Q: An arginine on the target's first helix pairs with two acidic side chains of a 69-residue minibinder. The target is a Chthonomonas protein classed among soluble lytic murein transglycosylases and related regulatory proteins, possibly a single domain.

The target is: MMSHLEATLARIQQIESRLQMLTNPPITSAAASAPDPNTLSGMMSSTDSPPTSIAPFPLTLQAALTNSSTTAPHFAPYIEGLINKYAALNGLSPNLVRAVIAQESDGNPKEVSNKGAMGLMQLMPEEVQEFGVTDPFDPEQNIAAGTRLLAGLLRKFNGSLPLALAAYNAGAHAVQKYNGIPPYPETQNYVRRILGMLGQQPPSP

The starting binder is: EEPIADNIRLRRRLPFRYRGRDLTLFIYVLEDDGEYTLIHLIQGNATYRESLDIIRRVDPEFRERPYRR

A model of the two together, with the target as the first chain:
Amino acid sequence: MMSHLEATLARIQQIESRLQMLTNPPITSAAASAPDPNTLSGMMSSTDSPPTSIAPFPLTLQAALTNSSTTAPHFAPYIEGLINKYAALNGLSPNLVRAVIAQESDGNPKEVSNKGAMGLMQLMPEEVQEFGVTDPFDPEQNIAAGTRLLAGLLRKFNGSLPLALAAYNAGAHAVQKYNGIPPYPETQNYVRRILGMLGQQPPSP
Amino acid sequence: EEPIADNIRLRRRLPFRYRGRDLTLFIYVLEDDGEYTLIHLIQGNATYRESLDIIRRVDPEFRERPYRR
Repeated sequence: MMSHLEATLARIQQIESRLQMLTNPPITSAAASAPDPNTLSGMMSSTDSPPTSIAPFPLTLQAALTNSSTTAPHFAPYIEGLINKYAALNGLSPNLVRAVIAQESDGNPKEVSNKGAMGLMQLMPEEVQEFGVTDPFDPEQNIAAGTRLLAGLLRKFNGSLPLALAAYNAGAHAVQKYNGIPPYPETQNYVRRILGMLGQQPPSP
Repeated sequence: EEPIADNIRLRRRLPFRYRGRDLTLFIYVLEDDGEYTLIHLIQGNATYRESLDIIRRVDPEFRERPYRR
């Protein structure tokens, strides 16, 4: 019987094999005579600066600026009204706020996590106290505080949506400590899911 | 293979070309009480949706989990 480690290594080997199939489609018009672009080490030298281990975020600014994504779940009209109101008050895309709510609570204003995060935007007890929230299960109070928190994180990380989302989930100190998205599977999945929701919409005119 | 923290390691760094772009698939392994979780990160000029589509194609056992703090 294969150990859990051996099974994991076999799965990684299968992933590597399947990835090679994606890089070598049945149409192989570029014969093996073409060198890969990475043999031009000068390309890395000419970009000299990107020792930042942060992945490129081509959607970071676009996601923050697009207002028309409908890939996130549609909520009751009252909740949608609050989303629009507090996104506008905080200079956020309503689609961003909607995606965060979908990920955090799936629109359940009474959601409670095992760590005590509460309500639509999953405010921790510390955040409830910090923002002066008296009822974290009230949709308006929760969204008002959660959108203020998210907007503050966007400012802190210079408009980087991936970093702001990582900080929303893992805390700003972790993002600063690792100079990027922390190596936490929960946080990486959190960022990936929310960006995925935003990237499924065509851009607004 | 590079350790990142006591319970997470970078296991694979797989550069690849996809639709004319150079991307890299990072596979981290999180170990917790003898259980192993794969974490997939695609680095390069790809959207998160594109990254998720690639991950689902290469790893049929990939499952998303809801987040809580």

What surrounds that arginine?

A: Target Arg11 meets binder Asp59 and Glu61, while the binder's strands cover nearby Ile12, Ile15 and Leu19. All structures and outcomes here are computed predictions, untested by experiment.

Q: Binder Val58 rests against target Ile15, Arg18 and Leu19, and its backbone hydrogen-bonds to Arg18. Is binding preserved, improved or reduced following V58W?

A: Greatly reduced, in the prediction. No reliable binding arrangement emerges, probably because tryptophan is too bulky for this spot between helices.

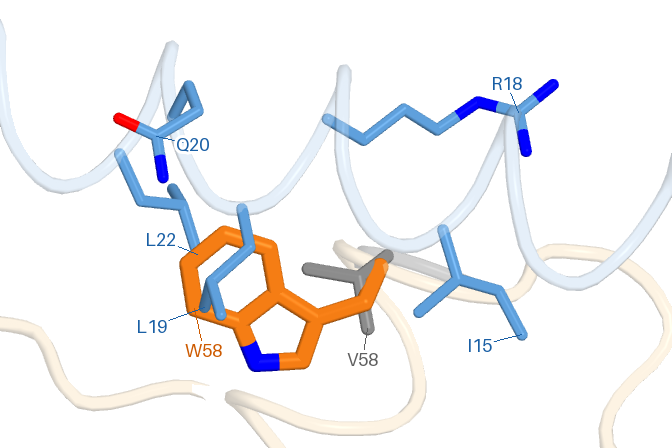
V58W on the earlier pose near target Ile15, Arg18 and Leu19, with the old side chain gray, the new orange and target residues blue. In every panel, a dashed line is a polar contact in that particular model; only those that persist from model to model count as bonds in the text.

Q: Binder His40, on the third strand, only grazes target Arg11 and Ile15. Does H40F gain or lose affinity?

A: Neither; predicted affinity is about the same, so histidine stays. The pose shifts and phenylalanine settles against Ile15, a hydrophobic contact that apparently adds little.

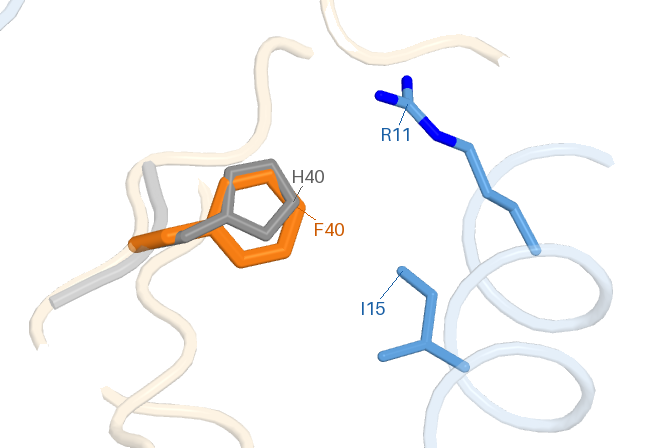
H40F near target Arg11 and Ile15, with the old binder laid onto the new pose.

Q: Binder Val29 touches target Thr8, Arg57 brushes Arg18 and Leu22, and Asp59 contacts Ile15 besides pairing with Arg11. Is V29M+R57M+D59G better, worse or the same?

A: Predicted to be worse, with no dependable pose. Removing the salt bridge is a plausible cause, but either methionine could contribute.

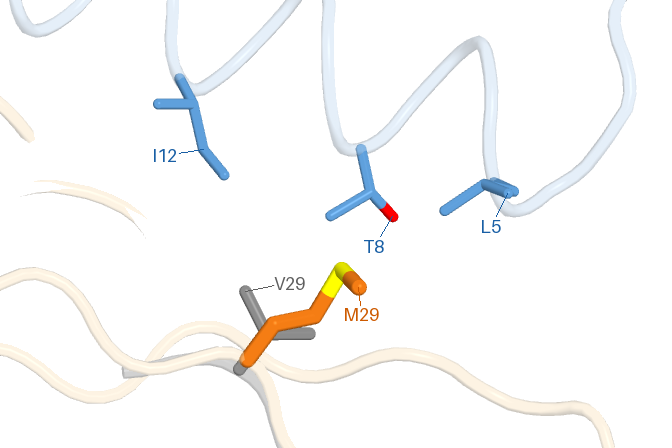
V29M on the earlier pose near target Leu5, Thr8 and Ile12.

Q: Binder Gly44 lies in a loop without steady target contact. Would G44V hurt how the binder sticks?

A: Yes, it's predicted to hurt, and the binder's placement becomes uncertain. The loop may need backbone angles that a branched side chain resists.

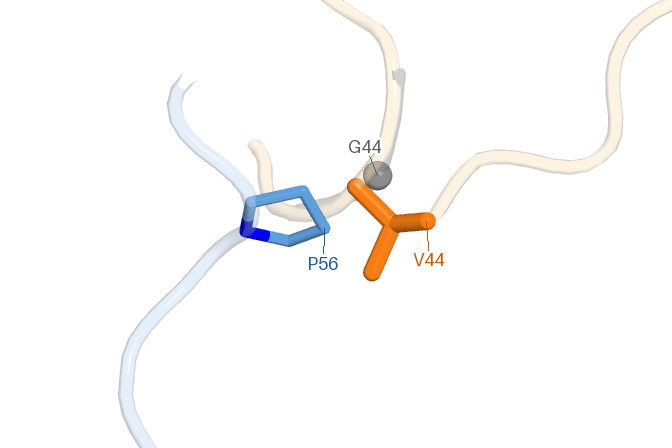
G44V on the earlier pose near target Pro56.

Q: Would G44R, at that same loop position, count as affinity-maturing?

A: No, it erodes predicted affinity, again leaving no convincing pose. Two very different side chains fare worse, suggesting that glycine's flexibility or smallness matters.

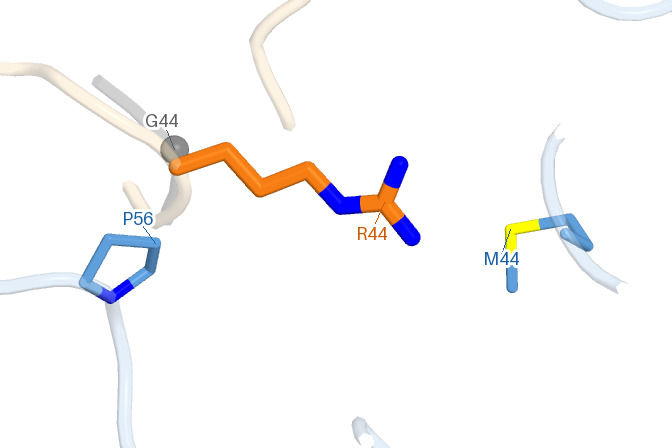
G44R on the earlier pose near target Met44 and Pro56.

Q: Binder loop residues Pro3, Ala46 and Arg65 have no consistent target partners. Would binding be better or worse after P3L+A46V+R65P?

A: Far better, as modelled, and this becomes the working design. In a shifted pose, the Val46 backbone hydrogen-bonds to target Gln129 and Pro65 lies against target Pro125, while Leu3 has no steady partner. The backbone of binder Arg17 gains a hydrogen bond to target Thr23, and binder Ile27 leaves Ile12. Reshaped loops may fit the surface better, but no single mutation can take the credit.

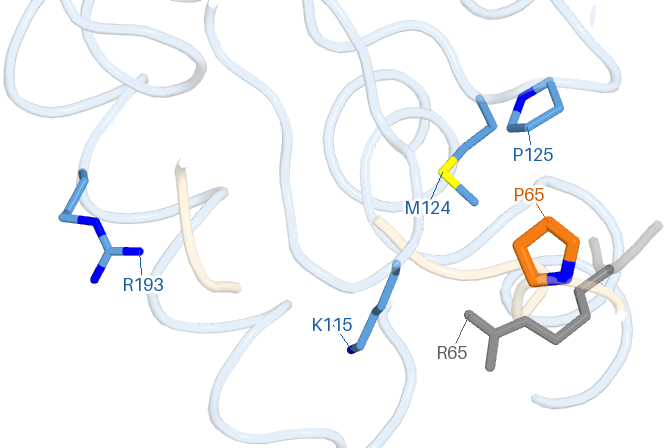
R65P near target Lys115, Met124, Pro125 and Arg193.

Q: Binder Ile4, in the opening loop, skims target Glu111 and Val112. Is binding preserved, improved or reduced following I4V?

A: Preserved, by prediction, and Ile4 stays. Valine skims the same residues, so the extra carbon seems unimportant.

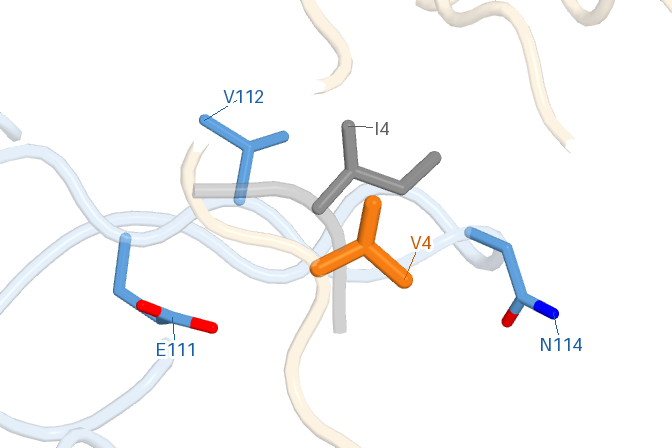
I4V near target Glu111, Val112 and Asn114.

Q: Binder Glu1 and Glu35 lightly touch target Glu104 and His4 respectively, while Leu41, on the third strand, nestles among target Met118, Pro125, Val128 and Pro136. Does E1D+E35I+L41K gain or lose affinity?

A: It loses a great deal of predicted affinity. Asp1 has no steady contact and Ile35 still grazes His4. Lys41 keeps Pro136 and hydrogen-bonds to the backbone of target Thr134, but leaves the other three. The pose shifts, adding contacts with target Ile12 but losing those with Phe137, Thr23 and Gln129 made by binder Ile8, Arg17 and Val46. A charge in a hydrophobic patch is the likeliest cause, though it isn't isolated.

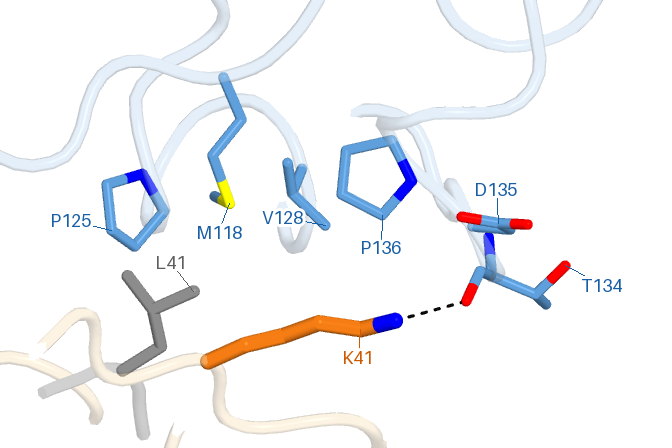
L41K among target Met118, Pro125, Val128, Thr134 and Pro136.

Q: Binder loop residue Ala5 just reaches target Asn108, Lys110 and Glu111. Is A5G better, worse or the same as the working design?

A: Better, in the prediction, and it is carried forward. The Gly5 backbone hydrogen-bonds to Glu111, and binder Arg68 gains a salt bridge with target Glu127. Dropping the methyl group may let the loop approach more closely.

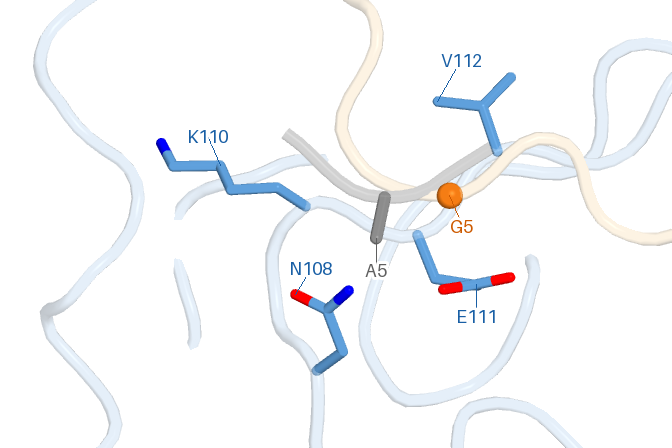
A5G near target Asn108, Lys110, Glu111 and Val112.

Q: Binder Glu1 now grazes target Lys115, Leu3 leans on Glu111 and Ser113, and first-strand Phe16 covers Leu19. Would E1R+L3A+F16H hurt?

A: Yes, it's predicted to hurt badly. Arg1 and Ala3 hold no steady contacts, although His16 touches target Leu19 and Leu22. Binder Arg69 gains target Met124 and Glu127, but binder Arg17 loses Thr23 and Tyr48 loses Gln129. Loosening the binder's N-terminus may be responsible, as may the more polar ring against Leu19.

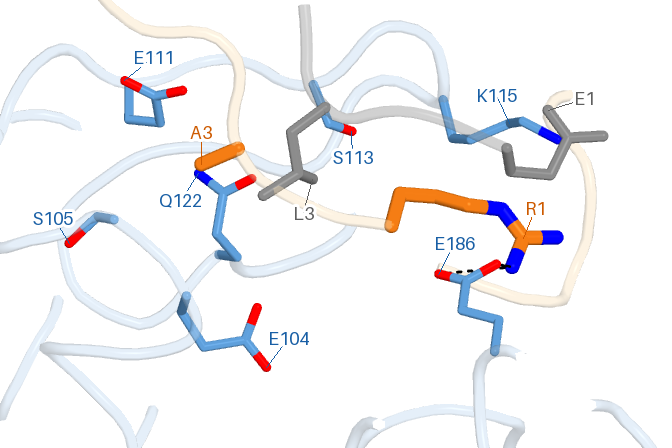
E1R+L3A near target Glu111, Ser113 and Lys115, with the old binder laid onto the new pose.

Q: Binder Asp6, also in the opening loop, brushes target Asn108 and Lys110. Would D6R mature affinity?

A: No, computed affinity erodes. Arginine only skims target Glu111 and Val112, and a positive charge may sit less comfortably near Lys110 than a negative one.

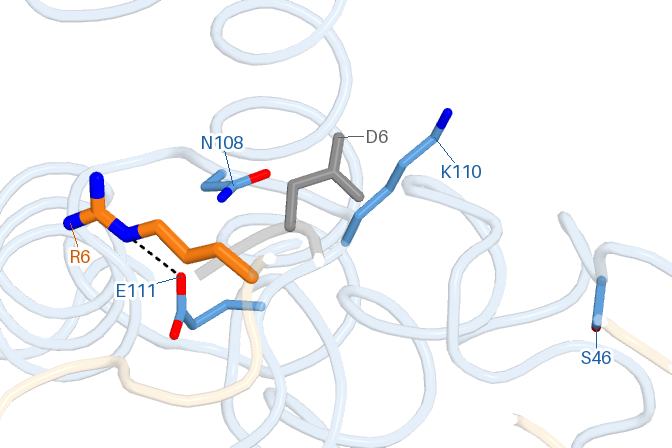
D6R near target Ser46, Asn108, Lys110 and Glu111.

Q: Binder Gly5 hydrogen-bonds to target Glu111, helical Tyr48 lies against Glu126 and Gln129, and Asp59 holds Arg11 and touches Ile15. Would binding be better or worse after G5Q+Y48S+D59E?

A: Far worse, as predicted, with no trustworthy pose. Losing glycine's freedom, removing an aromatic ring and lengthening the salt-bridging side chain could each matter.

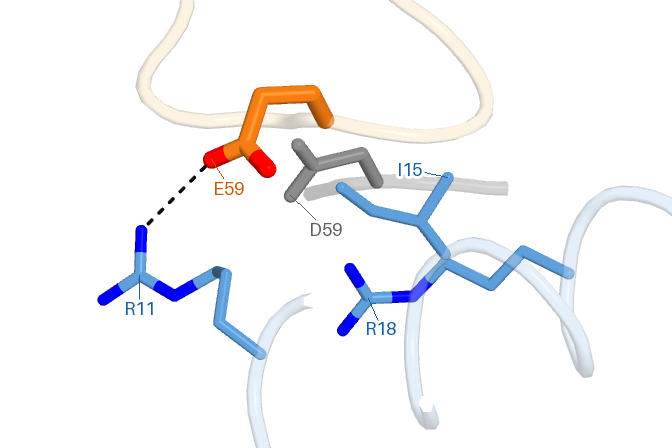
D59E near target Arg11, Ile15 and Arg18.

Q: Arg49, on the binder's helix, makes no lasting target contact. Is binding preserved, improved or reduced following R49E?

A: Predicted binding is reduced. Glutamate makes no lasting contact either, so the contacts don't explain this result.

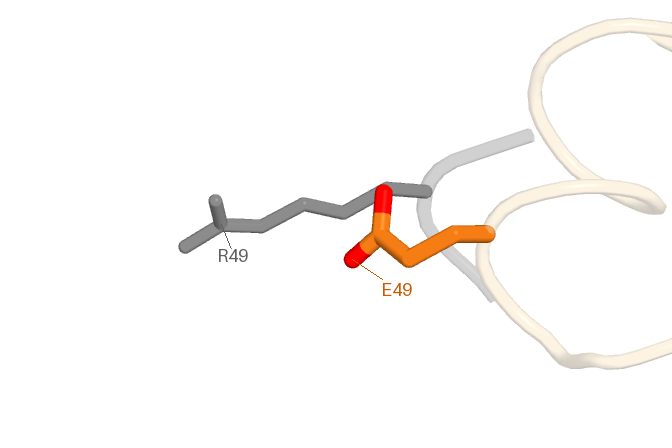
R49E, with no target residue close enough to draw.

Q: Binder Ile42, on the third strand, has only glancing contact with target Gln129. Does I42E gain or lose affinity?

A: It is expected to lose heavily, and no clear pose remains. Isoleucine favors strands and may support the binder's own fold, which a charge could disturb.

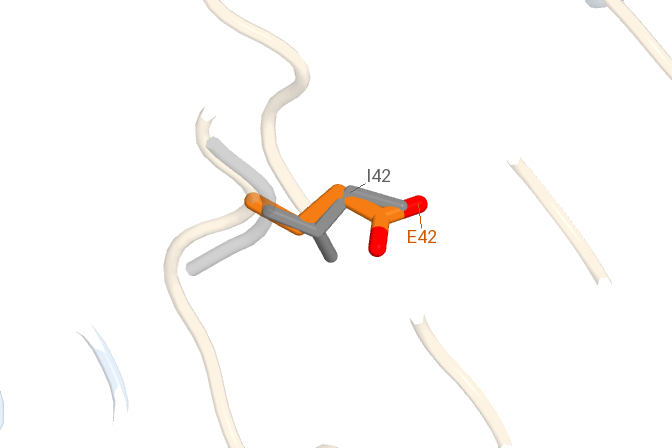
I42E on the earlier pose, with no target residue close enough to draw.

Q: Tyr67, in the binder's tail, grazes target Met124. Is Y67R better, worse or the same?

A: Predicted to be better, and it is kept. Arg67 has no steady target contact, but binder Gln43 gains a hydrogen bond to the backbone of target Val128 and contact with Gly132. Binder Pro65 regains Pro125, while binder Ile39 leaves Gly116. The benefit appears indirect.

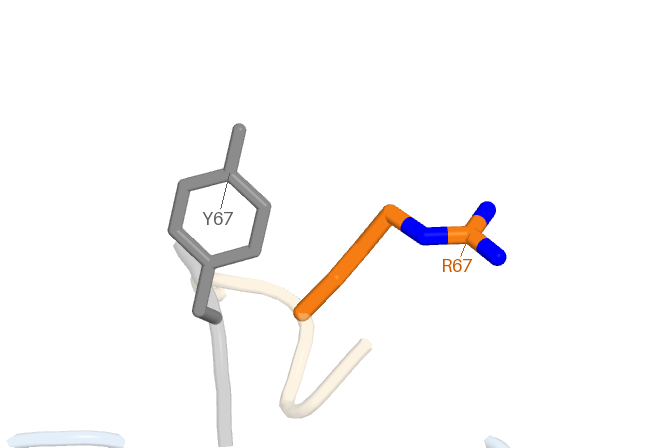
Y67R, with no target residue close enough to draw.

Q: Which design is best overall?

A: The one carrying P3L+A5G+A46V+R65P+Y67R, predicted to bind far better than the start, with a confidently modelled interface.

Its sequence is: EELIGDNIRLRRRLPFRYRGRDLTLFIYVLEDDGEYTLIHLIQGNVTYRESLDIIRRVDPEFREPPRRR

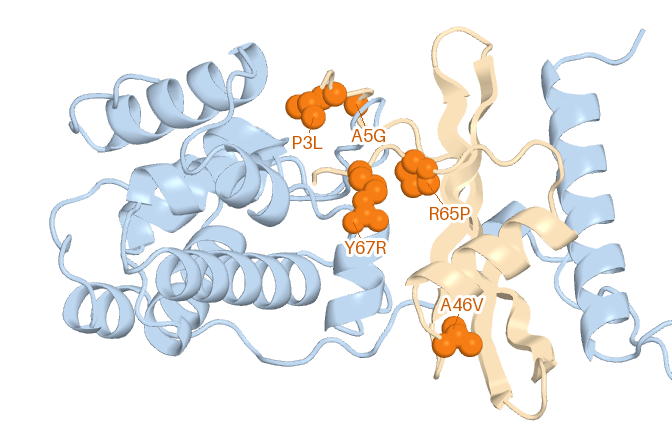
The final complex, with the target pale blue, the binder pale orange and side chains that differ from the start as orange spheres.

Q: What does this target want from a binder?

A: Along the target's first helix, the predictions favor hydrophobic cover for Ile15 and Leu19, supplied by binder Leu14, Phe16, Leu25, Ile27 and a compact Val58. Complementary charges border it: binder Asp59 and Glu61 meet target Arg11, and binder Arg12 meets Glu16.

Elsewhere, they favor hydrophobic binder Leu41 against target Pro125, Val128 and Pro136, aromatic Tyr48 against Glu126 and Gln129, and Pro65 against Pro125. Binder Arg68 supplies a positive charge for target Glu127, and an opening loop containing Leu3 and Gly5 follows target Lys110 through Lys115, partly by backbone hydrogen bonds.

The predictions argue against great bulk at binder position 58, replacing Gly44, an acid at 42, and charge reversals at 6 or 49. Lysine at 41 and small residues at 3 or 48 look unfavorable too, though only combined mutations support that. They also favor care at positions with little target contact, such as 42, 44, 49 and 67, where single mutations still change predicted binding.